Nanobody substitutions against a group II intron maturase-specific domain

The target is a group II intron maturase-specific domain-containing protein from Bacillales, possibly just one domain of it.

Target sequence: MRSIRGKIKEVTAPRNRLYWSMGKMVAELNPMIRGWRNYYRLDPFSGNILRKIDVYVRVRLMLFWNKKHRKRNKHGKMRVIARIAKWSGLQRVAIG

Starting nanobody, numbered sequentially along the chain like the target: EVQLVESGGGLVQAGGSLRLSCVASGIIDDDYELAWYRQPPGNERDWVATIRRRITEYADSVKGRFTVSRDNAKNTLYLQMNSLEPEDTATYYCWDEDRLIWGQGTLVTVSS

In silico complex, binder last:
């Protein structure tokens, strides 16, 4: 589990990526997310852990978005960020 | 309140081109992050392209075919769409990420 969250952080945390749009960031994450979803679909006991990973993805996207827009005194709540990420095509690790 | 208005959608045959426009009622200078999204019939909205300053980004499905640009003097965002395919059929929306506002959309239909 550390490596999954660690990999998400490696994509979303670098300050030199703050110029990326939400659409670009989601496009970089989605191949990883689809890979994990496919890998774990055969494990009936991973559901709660996978949902926590999906929450972590949204938390990391919120941190990215808020750092990107810090200068405009604008901070997105999780609900707003989740909607923007969904519109950008964000996939989920957990099925259902 | 700033409003975004898209235009330029229509019916086009596969292989054709269209240029979409999005006019803002307020300033959209280089510091504004502007984007195009599209919603295919019966599907969710998908990201297409983003521009901020001189940096442009594209979804893989449109790279090499679509070009986003802006004219700051006219407060207008453009999307040049070339080599259109039936899969590009969608309502296209202009998005201002800094103001968190959408346009009303313009329909593009690509017939085979």
């Amino acid at each position: 589990m550390r490596s999954i969250r660690g990999k998400i952080k490696e994509v979303t945390a670098p300050r030199n990526r703050l110029y990326w749009s939400m659409g670009k960031m989601v496009a970089e994450l989605n191949p990883m997310i689809r890979g994990w979803r496919n890998y774990y679909r055969l494990d009936p006991f991973s559901g709660n852990i996978l949902r926590k990973i999906d929450v972590y993805v949204r938390v990391r996207l919120m941190l990215f978005w808020n750092k990107k827009h810090r200068k405009r005194n604008k901070h997105g709540k999780m609900r707003v960020i989740a909607r923007i990420a969904k519109w950008s095509g964000l996939q989920r690790v957990a099925i259902g | 309140e700033v409003q975004l208005v898209e235009s330029g959608g229509g019916l086009v045959q596969a292989g054709g081109s269209l240029r979409l426009s999005c006019v803002a009622s307020g300033i959209i200078d280089d510091d504004y992050e502007l984007a195009w999204y599209r919603q295919p019939p019966g599907n969710e909205r998908d990201w297409v392209a983003t521009i901020r300053r001189r940096i442009t980004e594209y979804a893989d499905s449109v790279k090499g075919r679509f070009t986003v640009s802006r004219d700051n003097a006219k407060n207008t965002l453009y999307l040049q769409m070339n080599s259109l395919e039936p899969e590009d059929t969608a309502t296209y929306y202009c998005w201002d990420e800094d103001r968190l506002i959408w346009g009303q959309g313009t329909l593009v239909t690509v017939s085979s």

Nothing here has been measured in an assay; all structures and effects on binding are model predictions.

1. D29S replaces a CDR1 aspartate that has no stable contact with the target. The design ranks higher than the starting nanobody and becomes the parent sequence. S29 forms no lasting contact either, so the interface does not explain the gain, though losing a charge may suit this acidic loop.

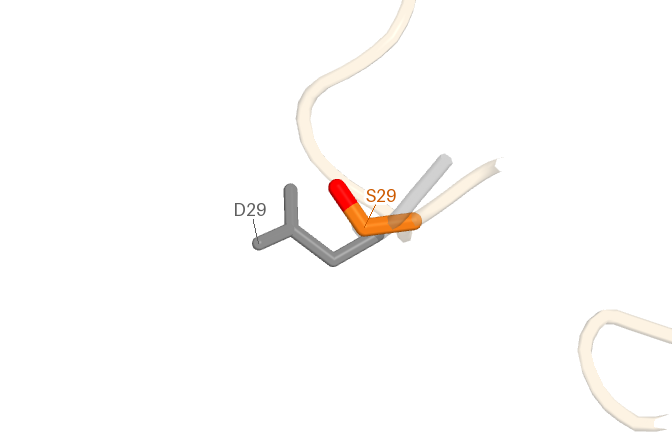
Close-up of D29S, with the old side chain gray and the new one orange; target residues, blue in these views, are too distant to be drawn here. Each close-up shows one of several predicted models, with close polar atoms joined by dashes; the text follows the consensus of the predictions, so the two can differ.

2. R52W/I55F puts aromatic rings at two CDR2 positions, where R52 lies near the similarly charged target R72 and I55 rests against target Y19. Computed binding goes down sharply, and the pair is dropped. The model cannot place this nanobody reliably, so there are no new contacts to interpret, and neither substitution can be blamed alone.

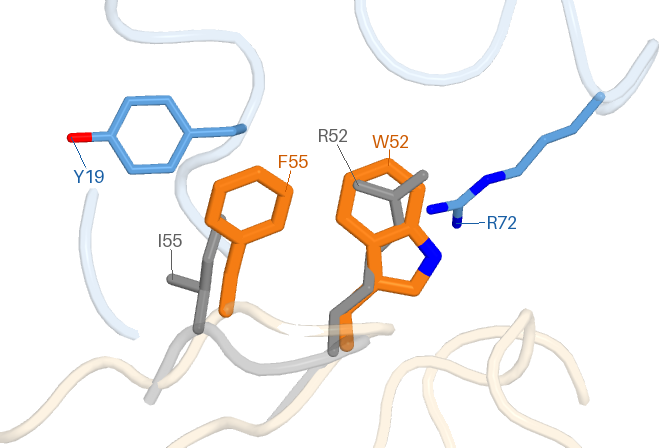
R52W/I55F, shown with target Y19 and R72.

3. W95D/L100W alters two CDR3 residues that lean on target tryptophans, W95 on W87 and L100 on W65. The pair is predicted to be tolerated, with no clear gain, and the parent sequence stays. D95 only grazes target W87, whereas W100 spreads across target W65, V80 and I84. Binder Y37 and R45 gain hydrogen bonds to the target backbone, and binder E57 loses one. Gains and losses may cancel.

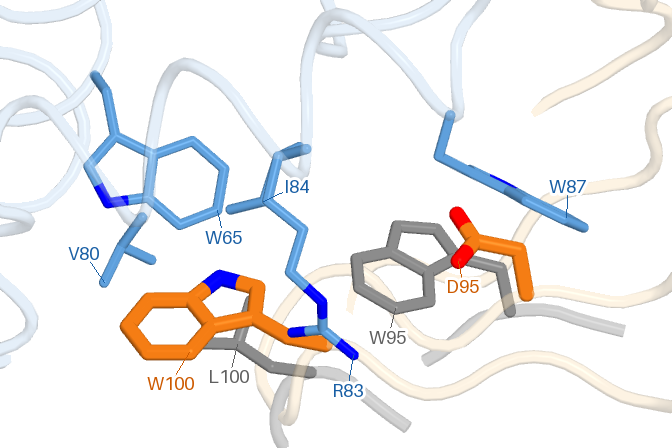
W95D/L100W, shown with target W65, V80, R83, I84 and W87.

4. E97L exchanges a CDR3 glutamate lying against target W65 for a hydrophobic residue. This design ranks far lower and is set aside. L97 still meets W65, although binder I55 loses touch with target Y19. The contacts hardly account for so large a fall. One possibility is that the carboxylate complements a polar, basic neighborhood that includes target K68 and H69.

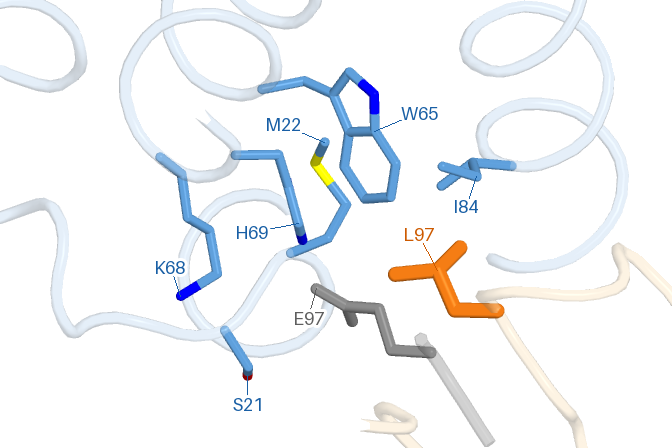
E97L, shown with target S21, M22, W65, K68, H69 and I84.

5. T50D changes a CDR2 threonine that both nestles against target S21 and hydrogen-bonds to it. The substitution is expected to hurt and is not kept. D50 retains a hydrogen bond but loses the close fit, and binder E57 no longer bonds to the side chain or backbone of S21. A second carboxylate around the same serine probably disturbs the first.

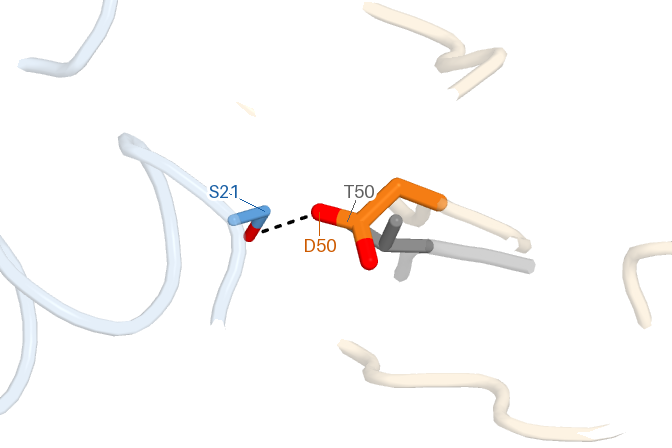
T50D, shown with target S21.

6. L100R brings a long, positive side chain to the CDR3 position that touches target W65. Computed binding is essentially unchanged, so leucine stays. R100 lies along target W65 and I84 and hydrogen-bonds to the backbone of target K74. Its aliphatic stem can plausibly stand in for leucine, while the added bond brings no net benefit.

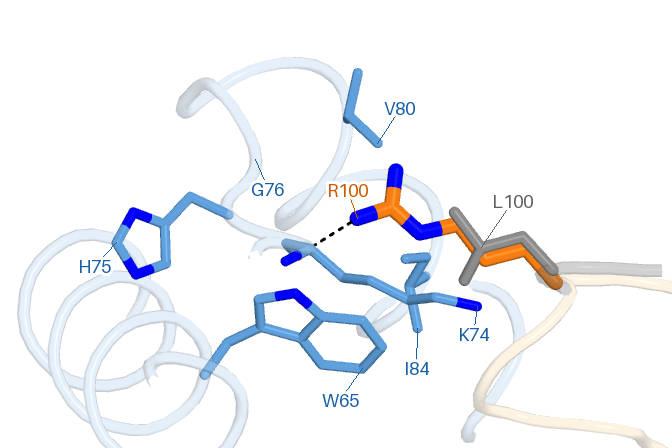
L100R, shown with target W65, K74, H75, G76, V80 and I84.

7. E57S shortens a CDR2 glutamate that lies against target K24 and hydrogen-bonds to both the backbone and side chain of target S21. The design ranks lower, leaving the parent sequence in place. S57 loses the bonds to S21 and only brushes K24. Serine is polar, but it seems too short to reach this target loop.

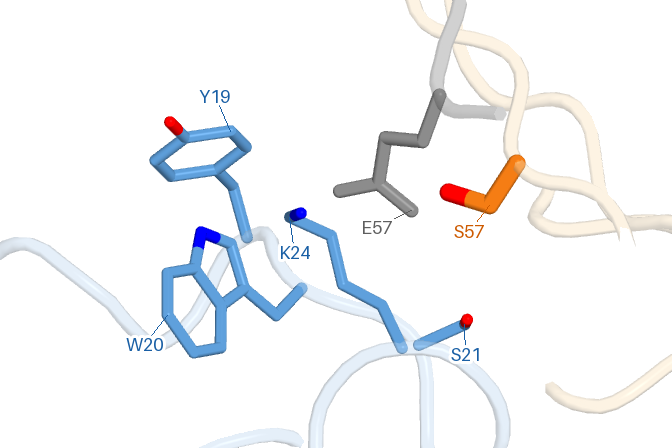
E57S, shown with target Y19, W20, S21 and K24.

8. T50W/L100F enlarges the binder residues that meet target S21 and W65, respectively. The design ranks about level with the parent sequence and is not adopted. W50 covers target W20 and S21 without threonine's hydrogen bond, and F100 contacts target W65, K77 and V80. Binder E44 gains a bond to target W87, while binder Y37 loses its bond to target S88. Broader nonpolar contact may offset the losses.

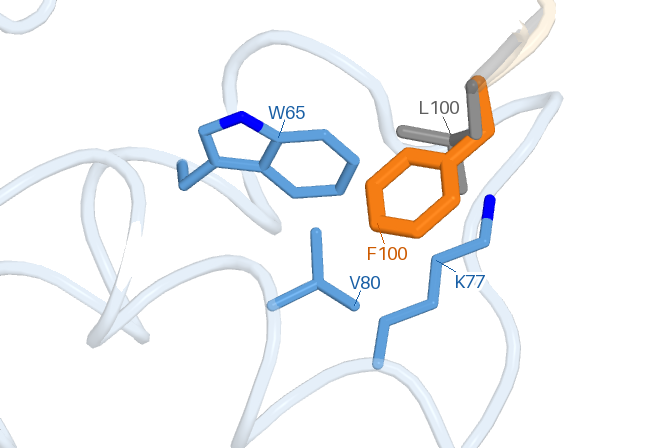
The L100F substitution with target W65, K77 and V80, the old binder overlaid on the new pose.

9. D31N/I55Y neutralizes a CDR1 aspartate whose backbone hydrogen-bonds to target R72 and replaces the CDR2 isoleucine beside target Y19. Computed binding goes up, and both substitutions enter the parent sequence. N31 has no persistent contact, while Y55 keeps the contact with Y19. In the framework, binder Y37 now meets target I84 and binder E44 bonds to target W87. Pairing two aromatic rings could be favorable, but the credit cannot be divided between the substitutions.

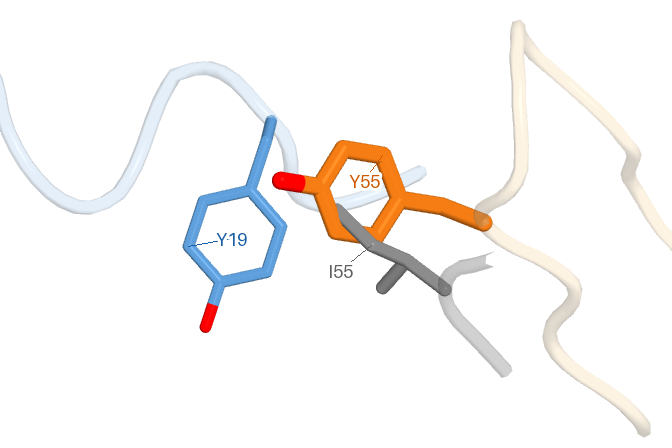
The I55Y substitution, shown with target Y19.

10. R52E reverses the charge of the CDR2 arginine, which now sits near target K68, another positive residue. The substitution is predicted to be severely damaging and is discarded. No dependable binding mode emerges. Simple electrostatics would favor an acid beside a lysine, so R52 presumably does something that its target contacts do not reveal.

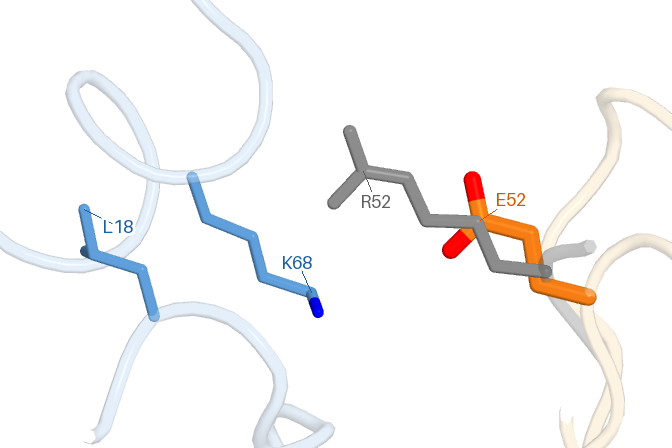
R52E, shown with target L18 and K68.

11. Y55I/L100H restores isoleucine where Y55 contacts target Y19 and introduces histidine where L100 contacts target W65 and K77. The design ranks much lower, and the parent sequence is retained. I55 fails to hold Y19, H100 lies against target W65 and I84, and binder E44 and W47 lose hydrogen bonds to target W87. Since position 100 has accepted other residues, the loss of tyrosine is a reasonable suspect, but histidine may contribute.

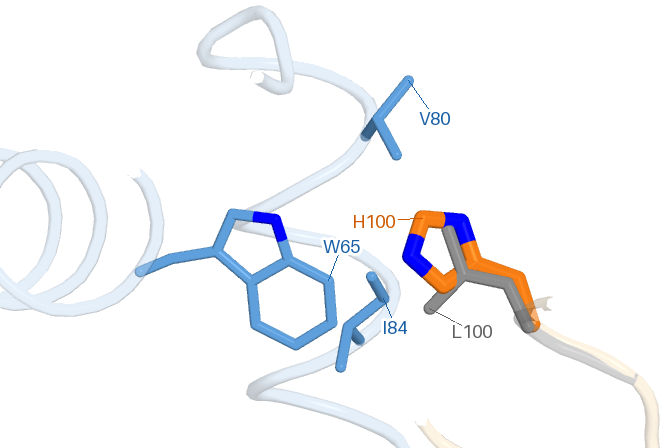
The L100H substitution with target W65, V80 and I84, the old binder overlaid on the new pose.

12. R52M removes the positive charge near target K68 while keeping a long, flexible side chain. Computed binding goes down, and arginine stays. M52 finds no regular partner on the target, and binder E44 and W47 again lose their bonds to target W87. Relieving the apparent repulsion does not help, perhaps because arginine supports the shape or charge balance of the binder's own loops.

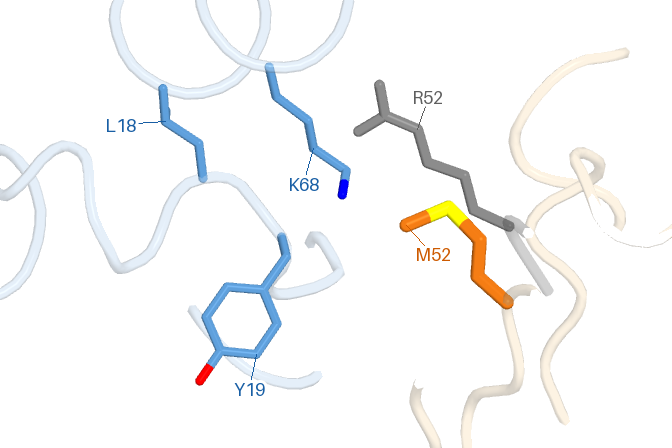
R52M, shown with target L18, Y19 and K68.

13. L100D places a short acid where leucine touches target W65 and K77. It is predicted to be tolerated, without enough benefit to be carried forward. The nanobody shifts on the target, and D100 gives up those contacts for a salt bridge to target R83. With both nonpolar and charged partners within reach, this position seems able to trade one kind of interaction for another.

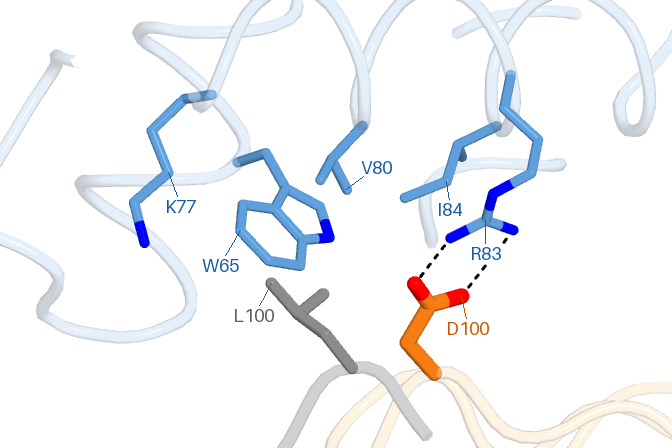
L100D, shown with target W65, K77, V80, R83 and I84.

14. R52D swaps the arginine near target K68 for aspartate. Computed binding falls steeply, and the substitution is rejected. As with glutamate, the model finds no convincing placement. Both acids fare worse than neutral methionine, which suggests that the binder needs positive charge here, possibly to balance its own acidic residues.

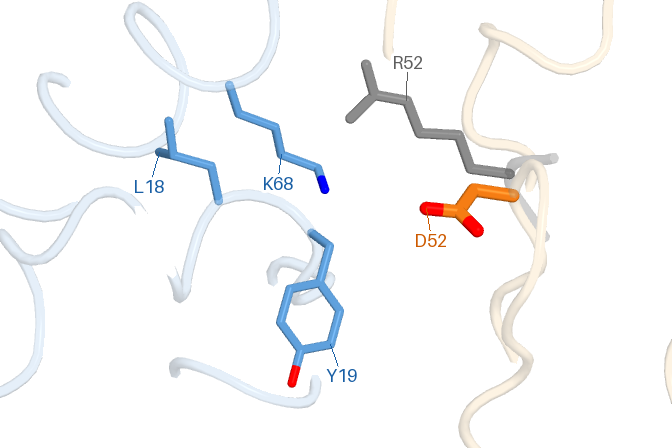
R52D, shown with target L18, Y19 and K68.

15. L34M changes a CDR1 residue that makes no sustained contact with the target. The substitution is expected to help, and the design becomes the parent sequence. M34 also stays out of the interface, but the pose shifts. Binder R45 now bonds to the backbone of target W87 as binder E44 and W47 lose their bonds to that residue, and binder E33 and Y37 settle against target S21 and S88, respectively. The effect is probably indirect, perhaps through packing inside the nanobody.

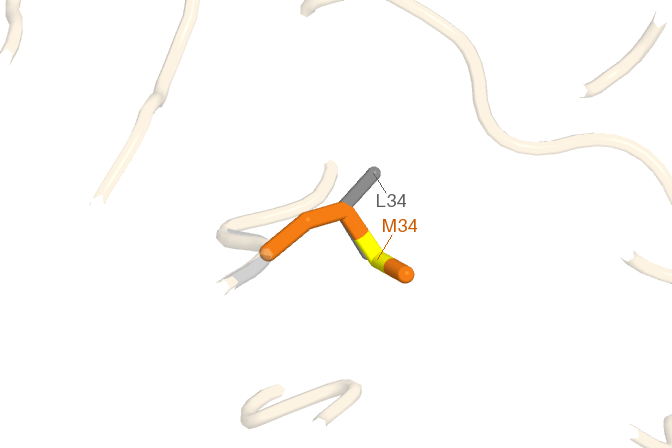
L34M, with the old binder overlaid on the new pose and no target residue near enough to draw.

16. E57Q removes the charge from the glutamate that lies against target W20 and K24 and hydrogen-bonds to target S21. The ranking hardly moves, and glutamate is kept. Q57 still touches K24 and bonds to the backbone of target Y19 and S21. Set beside E57S, this suggests that reach and hydrogen bonding matter more here than charge.

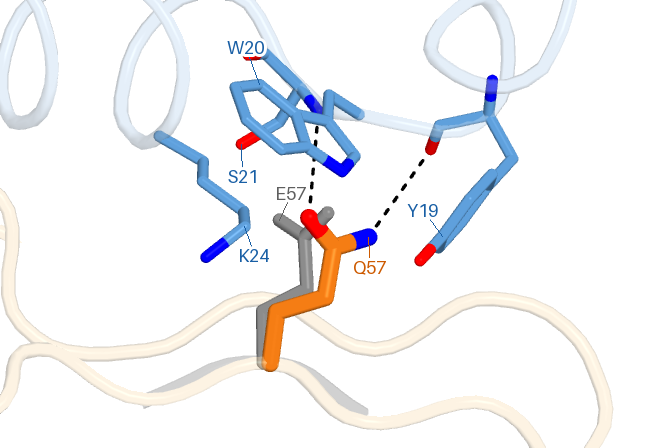
E57Q, shown with target Y19, W20, S21 and K24.

The best design overall is design 15, which carries D29S/D31N/L34M/I55Y. It ranks far higher than the starting nanobody, and its interface is predicted with confidence.

Final sequence: EVQLVESGGGLVQAGGSLRLSCVASGIISDNYEMAWYRQPPGNERDWVATIRRRYTEYADSVKGRFTVSRDNAKNTLYLQMNSLEPEDTATYYCWDEDRLIWGQGTLVTVSS

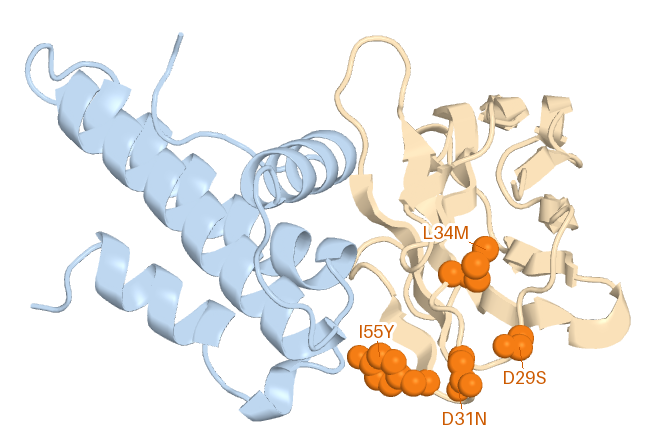
The whole final complex, with the target pale blue, the binder pale orange and the side chains that differ from the start as orange spheres.

The predictions favor a binder that uses its framework as well as its loops. Binder Y37, R45, Y93, W95 and W102 form a largely aromatic surface around target W87, while binder W47 covers target G23, K24 and A27. Most of these residues are not varied here, so their role is inferred from the modelled complex, as is that of the salt bridge between binder E33 and target K68.

Along the target loop from Y19 to S21, the predictions favor an uncharged residue such as threonine at binder position 50, a long hydrogen-bonding glutamate or glutamine at 57, and probably tyrosine at 55. Beside target W65, binder position 97 prefers glutamate to leucine, while position 100 accepts leucine, arginine or aspartate. Away from direct contact, S29 and M34 are predicted to be advantageous.

The substitutions to avoid are aspartate at binder position 50, serine at 57, leucine at 97 and any tested replacement of R52, especially an acid. Although that arginine sits near a positive charge on the target, every design that lacks it ranks lower.